Antibody design against a YwqK family antitoxin

The target was a YwqK family antitoxin from a Hydrogenedentes bacterium: MAAKKSKPAPFVKYHRDGTVWAKGQTVDGAPVGYWEWFRKDGVIMRSGYFDENGAQTGEWTTYNRNGDVYKVTSVKSKPPRPKRK

The starting antibody Fv, with heavy (HC) and light (LC) chains each numbered sequentially, was: VH: DVQLQESGPSLVKPSQTLSLTCSVTGDSITNAHWSWIRKFPGNRLEYMGFVIFRRGSYYNPSLKSRISITRDTSKNQYYLDLNSVTTEDTATYYCANYPLFYWGQGTLVTVSA VL: DIVLTQSPATLSVTPGNSVSLSCRASQSVSDDLHWYQQKSHESPRLLIKYATTLESGIPSRFSGSGSGTDFTLSINSVETEDFGMYFCQQSDSIPLTFGGGTKLEIK

The predicted pose of the binder on its target:
């Protein structure tokens, strides 16, 4: 049997006033997949994607105060560097 | 590798809605923004918009309120609806990732009575 | 919208010679400028991404230079398979925009 990785777990973090600051999912404490960040008034501020290793990937989107798309930045691909142990 | 394939009708009558499907293989559509582009006769290209996973879509203001881009993650597909078409909407329609590094083969749609 | 102006509109060249194609942006796009080849009845083929990075599988006779507003695609020793349309595209700002293209044809 091949070893199984942990399934993504929902994650929410809050501003000091109890409103949602960030939401997405994690695997073993690292962010994966689609994530959103919010201002205290509940309007989305930013969204982005994480790869299976917790690194930023894909498109990172900034939203204006009305929640409209303002700017999109694509993460530029680079070869992964070997990790040291 | 990521592959994209457009499908839909090749002929649409004026005033109708043009509806196209992009099927994506080799990656999940939940991992990126996904785009529609068209090329008019005479080789002019126009960016139409993109879909964002869970957040909706962005549309080029040039298309006003005529455009809708939606997705179905269970089918790994995303869609273009362009309302109230005229003969000026005759073009080759492409699906692509954002920022347009992977393109489908394109599908010619003719708007004619 | 960012306007991309390509010049010349048509470039006639004898195979074996080198050429340069220009793309100028109406405002800075940093290095978010990409180059494509498109032959008749085919989808665009990515050549250069981020102004200077050669896409995997593209011959090394292709190269890109520039940043900000002025960009150049260079083809060293043009081969017969290189004839077709070339266009630039920016991804700095939404909506994404395209140049009008340069047709590379045999002299």
């Amino acid at each position: 049997m091949a070893a199984k990785k942990s399934k993504p777990a929902p994650f929410v973090k809050y501003h000091r006033d109890g409103t949602v600051w960030a939401k997405g999912q994690t695997v073993d404490g690292a962010p994966v997949g689609y994530w959103e960040w919010f201002r205290k008034d509940g309007v989305i501020m930013r969204s982005g994607y994480f790869d299976e290793n917790g690194a930023q990937t894909g498109e990172w989107t900034t939203y204006n105060r009305n929640g409209d798309v303002y700017k999109v930045t694509s993460v530029k691909s680079k070869p992964p560097r070997p990790k040291r142990k | 590798d990521v592959q994209l394939q457009e499908s839909g009708p090749s002929l649409v009558k004026p005033s109708q809605t043009l509806s196209l499907t992009c099927s994506v293989t080799g990656d999940s559509i939940t991992n990126a923004h996904w785009s529609w582009i068209r090329k008019f006769p005479g080789n002019r290209l126009e960016y139409m918009g993109f879909v964002i996973f869970r957040r909706g879509s962005y549309y080029n203001p040039s298309l006003k309120s005529r455009i809708s881009i939606t997705r179905d993650t269970s089918k790994n597909q995303y869609y273009l609806d362009l309302n109230s078409v005229t003969t000026e909407d005759t073009a080759t329609y492409y699906c692509a990732n954002y920022p347009l590094f992977y393109w489908g083969q394109g599908t010619l749609v003719t708007v004619s009575a | 919208d960012i306007v991309l102006t390509q010049s010349p509109a048509t470039l006639s060249v004898t195979p074996g010679n080198s050429v340069s194609l220009s793309c100028r942006a109406s405002q800075s796009v940093s290095d978010d400028l990409h180059w494509y080849q498109q032959k008749s009845h085919e989808s665009p083929r990515l050549l250069i991404k981020y102004a200077t990075t050669l896409e995997s599988g593209i011959p090394s006779r292709f190269s890109g230079s520039g940043s900000g507003t002025d960009f150049t695609l260079s083809i060293n020793s043009v081969e017969t398979e290189d004839f077709g349309m070339y266009f630039c595209q920016q991804s700095d700002s939404i909506p994404l925009t395209f140049g009008g293209g340069t047709k590379l044809e045999i002299k």

Nothing was assayed; all structures and binding effects were model predictions.

Round 1 combined HC p.Thr30Ala, p.Tyr58Trp and p.Tyr98Thr, and was predicted to be strongly deleterious. In the starting template, HC Thr30 grazed target Tyr49, HC Tyr58 covered target Val69, and HC Tyr98 lay against target Glu59 and Val72. Threonine may have been too small to replace that last ring, but no reliable complex emerged to inspect.

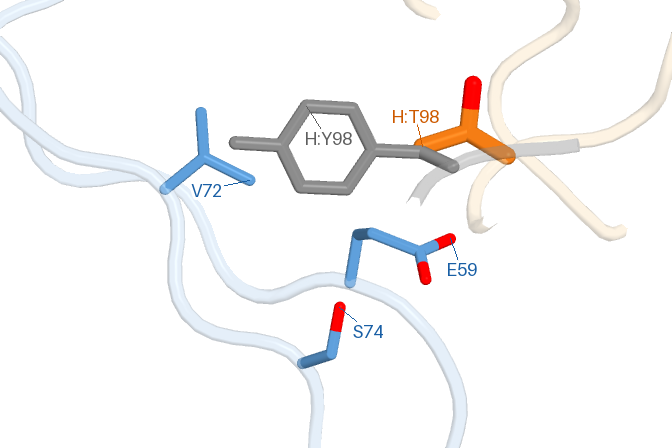
HC p.Tyr98Thr, with the old side chain gray, the new one orange, and target Glu59, Val72 and Ser74 blue. Dashes in these pictures mark polar contacts in a single prediction; a bond that most other predictions lack is treated as absent in the text.

In round 2, HC p.Thr30Glu and p.Tyr98Arg gave much lower predicted affinity. Arginine might seem a natural partner for target Glu59, but it lacks the ring that also covered target Val72. The variant could not be placed confidently.

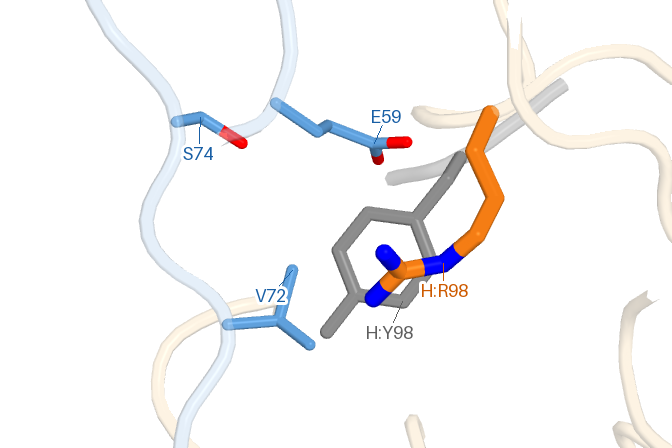
HC p.Tyr98Arg beside target Glu59, Val72 and Ser74.

Round 3 paired HC p.Phe53Tyr with LC p.Ile94Gly and underperformed badly in silico, leaving the binding geometry uncertain. The first added a hydroxyl to a ring resting on target Tyr34; the second removed the side chain touching target Val69. Either could have been responsible.

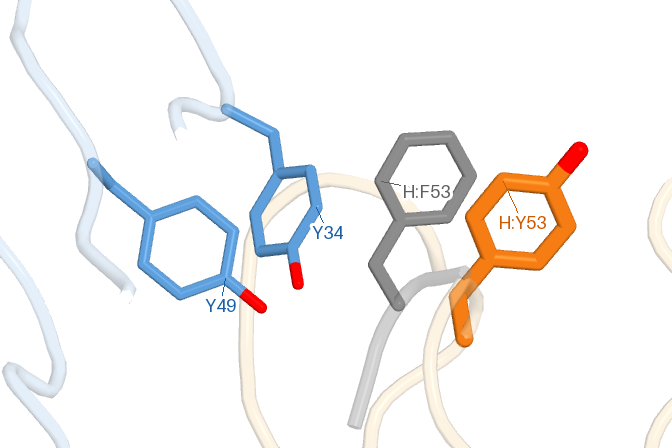
HC p.Phe53Tyr near target Tyr34 and Tyr49.

HC p.Ala32Ser and p.Tyr98Arg, in round 4, were predicted to weaken binding greatly. No dependable structure resulted. HC Ala32 had hydrogen-bonded to target Tyr49 through its backbone, which serine shares, so suspicion fell more on the lost tyrosine.

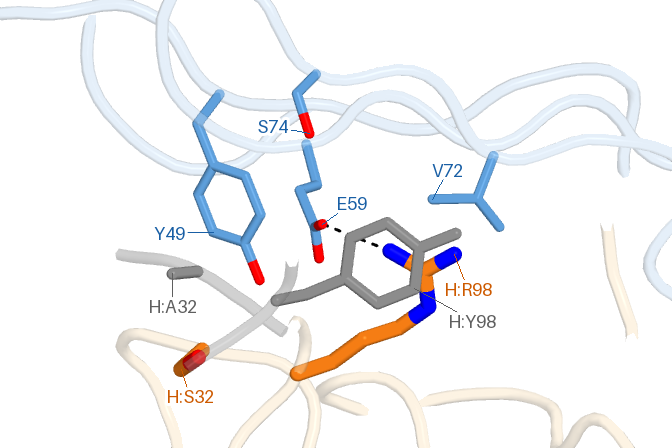
HC p.Tyr98Arg and p.Ala32Ser with target Tyr49, Glu59 and Val72.

Round 5 brought HC p.His33Tyr and p.Phe53Leu, and predicted affinity was lower. The tyrosine kept a hydrogen bond to target Thr61, traded one to Tyr49 for Ser47, and reached Val72. However, HC positions 32 and 53 lost their backbone bonds to target Tyr49 and Tyr34, and HC Arg55 lost its salt bridge to target Glu36, perhaps outweighing those gains.

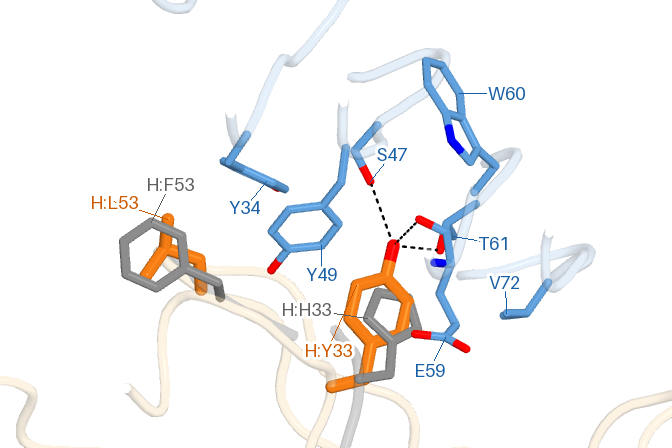
HC p.His33Tyr and p.Phe53Leu among target Tyr34, Ser47, Tyr49 and Thr61.

In round 6, HC p.Tyr98Asp with LC p.Tyr50Ser was predicted to be severely damaging. The two rings had rested on target Glu59 and Val72, and on target Lys76, respectively. Both replacements were smaller, and aspartate might have repelled the glutamate, though the complex was too uncertain to tell.

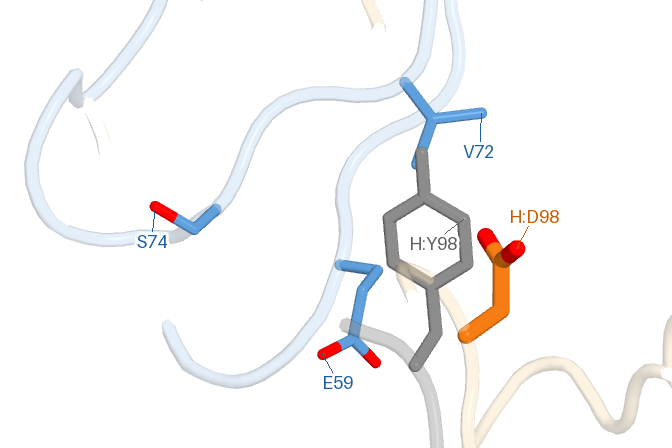
HC p.Tyr98Asp beside target Glu59, Val72 and Ser74.

Round 7 joined HC p.Tyr58Glu and p.Tyr98Phe to LC p.Ser91Tyr, and predicted affinity was far lower, with no convincing arrangement. Keeping a ring at HC 98 was not enough here. Its missing hydroxyl, a charge beside target Val69 or added bulk near target Val72 could each have mattered.

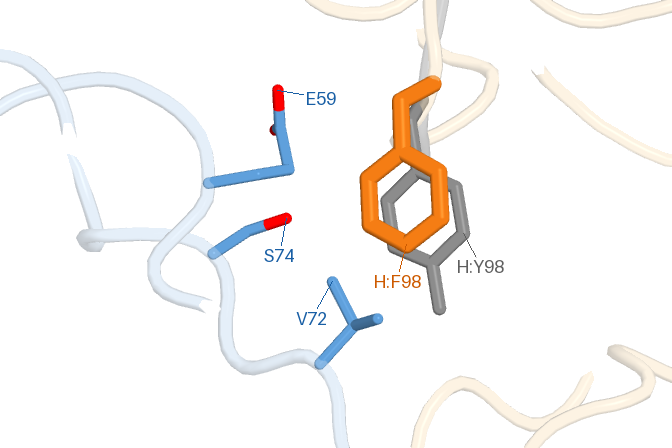
HC p.Tyr98Phe laid onto the template's pose, with target Glu59, Val72 and Ser74.

HC p.Phe53Trp and LC p.Ile94Glu, tried in round 8, underperformed in silico. Tryptophan still leaned on target Tyr34, but the backbone hydrogen bond to it disappeared. LC 94 switched from target Val69 to Val72, where a carboxylate was probably a poor match for the nonpolar surface.

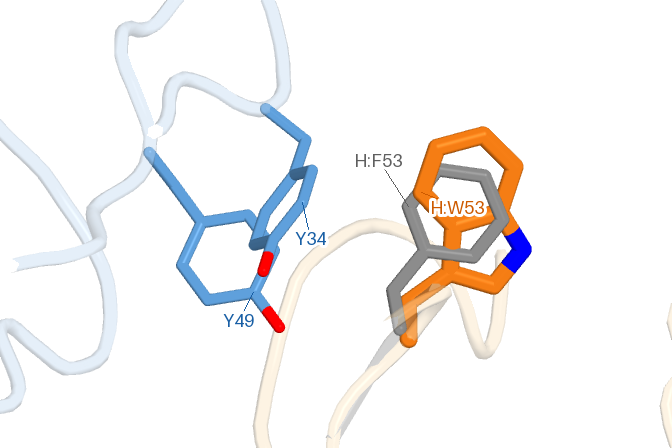
HC p.Phe53Trp near target Tyr34 and Tyr49.

Round 9 introduced HC p.Ala32Ser and LC p.Ser93Asp, which together were predicted to be beneficial and entered the template. Serine kept the backbone bond to target Tyr49, while aspartate brought only a faint contact with target Tyr70. LC Ile94 gained packing against target Val72, but LC Asp92 lost its salt bridge to target Lys71. These contacts did not clearly explain the gain.

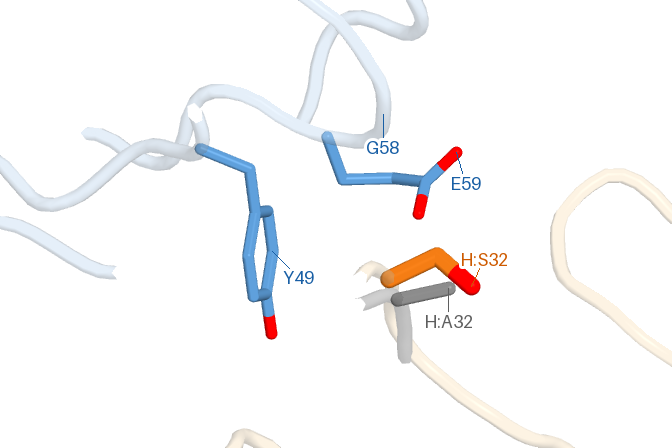
HC p.Ala32Ser with target Tyr49, Gly58 and Glu59.

In round 10, HC p.Arg55Asn and LC p.Asp32Tyr were predicted to weaken binding. The arginine had paired with target Glu36 and lain against Ile44 and Tyr63; asparagine made no lasting contact. The aspartate had paired with target Lys76; tyrosine merely brushed target Ser74. Losing both salt bridges probably outweighed gains elsewhere, including a hydrogen bond from HC Ser32 to target Glu59.

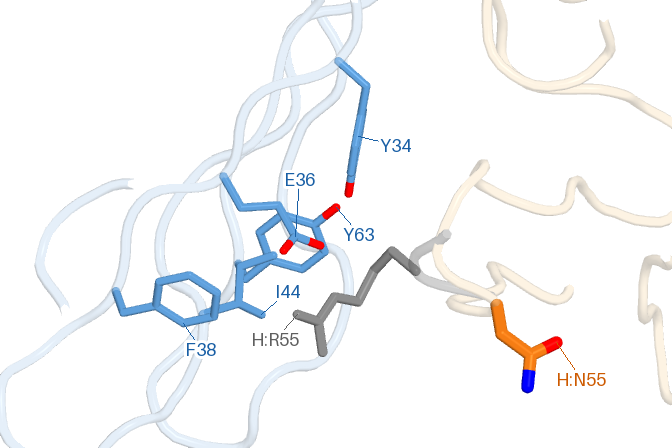
HC p.Arg55Asn among target Glu36, Ile44 and Tyr63.

Round 11 combined HC p.Thr30Leu and p.Phe53Pro with LC p.Ile94Leu. It outperformed the template in silico and replaced it. Proline gave up packing and backbone bonds with target Tyr34 and Tyr49, and both leucines only skimmed the target. Meanwhile, HC His33 reached target Val72 and HC Phe50 reached target Val69. Proline may have stiffened its loop helpfully, but no replacement was tested alone.

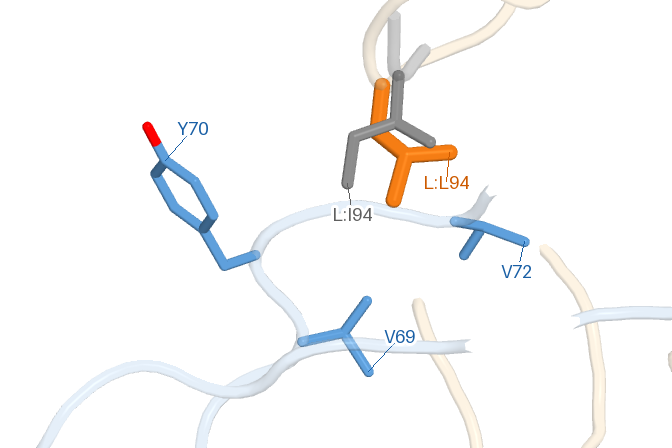
LC p.Ile94Leu near target Val69, Tyr70 and Val72.

HC p.Ser32Ala and p.His33Met, in round 12, were predicted to strengthen binding and were carried forward. The restored alanine kept the backbone bond to target Tyr49. Methionine lost histidine's hydrogen bonds but still nestled against target Tyr49, Glu59 and Val72, suggesting that a flexible, nonpolar fit could serve here without them.

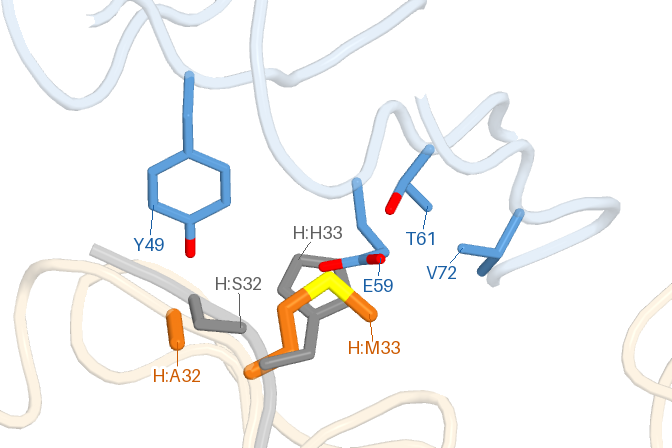
HC p.His33Met and p.Ser32Ala with target Tyr49, Glu59, Thr61 and Val72.

Round 13 tried HC p.Ala32Met and p.Met33Phe with LC p.Tyr50Gln, a set predicted to be highly deleterious. Glutamine maintained contact with target Lys76, but both HC positions let go of target Tyr49. HC Phe50 and Ile52 also parted from target Val69 and Tyr34, respectively. Two bulkier neighbors may have pushed the surfaces apart.

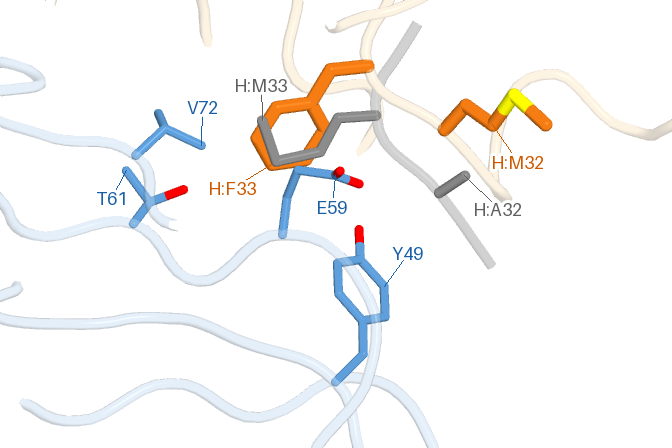
HC p.Met33Phe and p.Ala32Met with target Tyr49, Glu59, Thr61 and Val72.

With HC p.Asn31Gly, HC p.Tyr58Ile and LC p.Leu94Tyr in round 14, predicted affinity was much lower. Isoleucine still met target Val69, but the new tyrosine found no steady partner. HC Met33 lost target Val72, and HC Phe50 lost both target Val69 and Val72. That packing apparently mattered more than the recovered salt bridge between LC Asp92 and target Lys71.

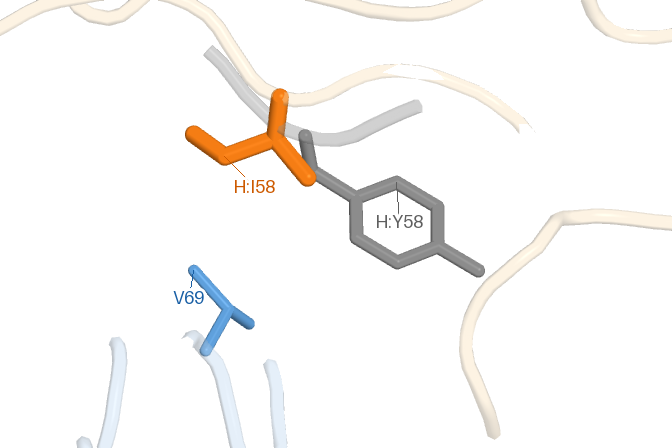
HC p.Tyr58Ile beside target Val69.

Round 15, LC p.Ser91Gly with p.Leu94Lys, was predicted to be very damaging and yielded no trustworthy complex. Both original residues had sat at the edge of the target's Val69 and Val72 patch. Lysine may have brought an unwelcome charge there, or glycine may have loosened the loop.

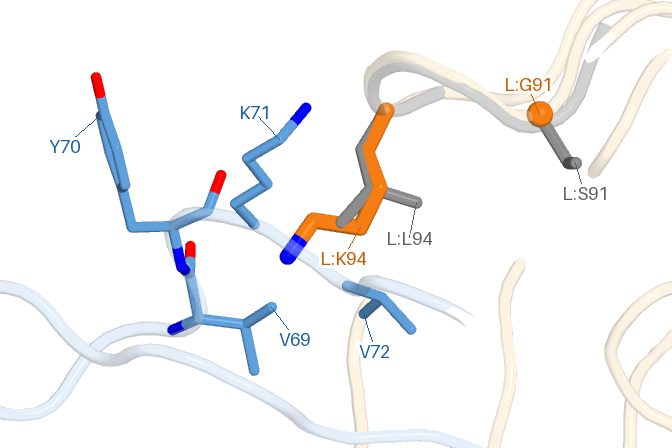
LC p.Leu94Lys and p.Ser91Gly laid onto the template's pose, with target Val69, Lys71 and Val72.

In round 16, HC p.Phe50Leu and p.Tyr98Pro plus LC p.Asp32Glu underperformed by a wide margin in silico. They removed two rings from target Val72 and lengthened an acid that had paired with target Lys76. The variant had no reliable placement, and these effects could not be separated.

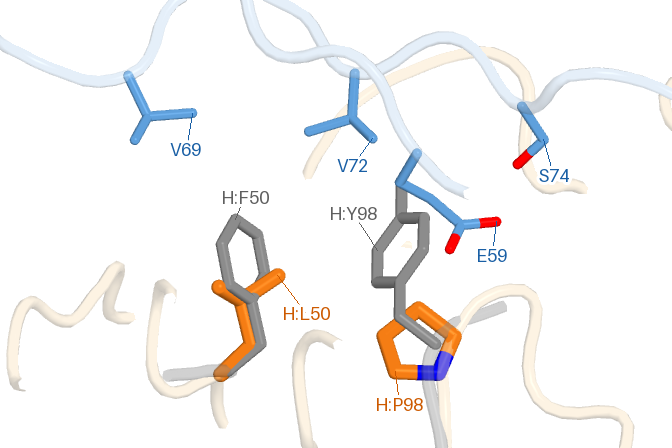
HC p.Tyr98Pro and p.Phe50Leu laid onto the template's pose, with target Glu59, Val69 and Val72.

HC p.Arg54Gly and p.Tyr58Trp, in round 17, were predicted to weaken binding sharply. Glycine retained only a trace of arginine's contact with target Tyr34, while tryptophan still covered target Val69. Added loop flexibility may have contributed, since the contacts alone hardly explained so large a drop.

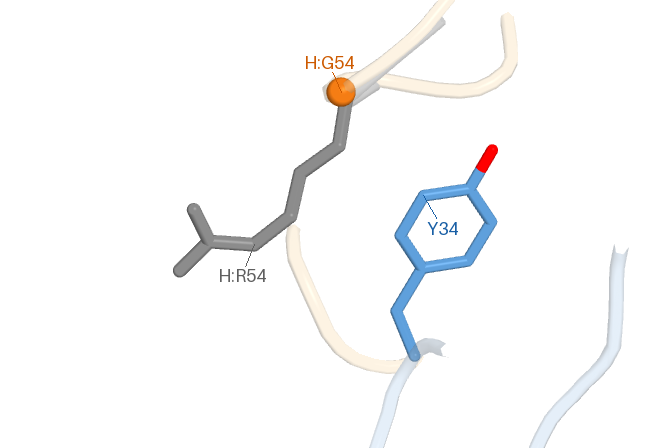
HC p.Arg54Gly beside target Tyr34.

Round 18 paired HC p.Ile52Val with p.Pro53Ala and was predicted to be deleterious. Both new residues touched target Tyr34, but HC Arg55 left target Tyr63 for Phe38 and approached the like charge of target Lys23. LC Asp92 also lost its backbone bond to target Lys71. The original pair may have helped position the arginine.

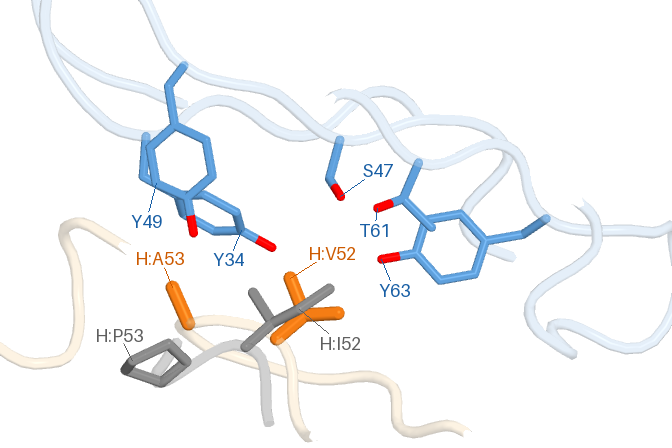
HC p.Ile52Val and p.Pro53Ala among target Tyr34, Tyr49 and Tyr63.

The best design came from round 12 and far outperformed the start in silico, with a confidently modelled interface. It carried HC p.Thr30Leu, p.His33Met and p.Phe53Pro, plus LC p.Ser93Asp and p.Ile94Leu: VH: DVQLQESGPSLVKPSQTLSLTCSVTGDSILNAMWSWIRKFPGNRLEYMGFVIPRRGSYYNPSLKSRISITRDTSKNQYYLDLNSVTTEDTATYYCANYPLFYWGQGTLVTVSA VL: DIVLTQSPATLSVTPGNSVSLSCRASQSVSDDLHWYQQKSHESPRLLIKYATTLESGIPSRFSGSGSGTDFTLSINSVETEDFGMYFCQQSDDLPLTFGGGTKLEIK

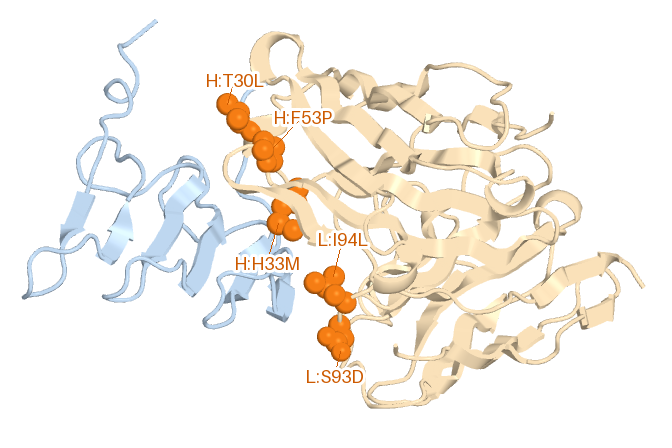
The final complex, with the target pale blue, the binder pale orange, and side chains that differ from the start as orange spheres.

Overall, the predictions favored nonpolar and aromatic cover for target Val69 and Val72, supplied by HC Phe50, Tyr58 and Tyr98. Beside target Tyr49, they favored a small residue at HC 32, preserving its backbone hydrogen bond, and flexible methionine at HC 33. HC Ile52 and Arg54 held target Tyr34, with proline between them. Complementary charges completed the interface: HC Arg55 for target Glu36, and LC Asp31 and Asp32 for target Lys76. LC Asp92 held target Lys71 through its backbone.

The predictions disfavored designs that replaced HC Tyr98 or Tyr58, put larger rings at HC 33, placed a charge at LC 94, or removed the salt bridges from HC Arg55 and LC Asp32. Because every round changed several residues, these preferences remained inferences from combinations.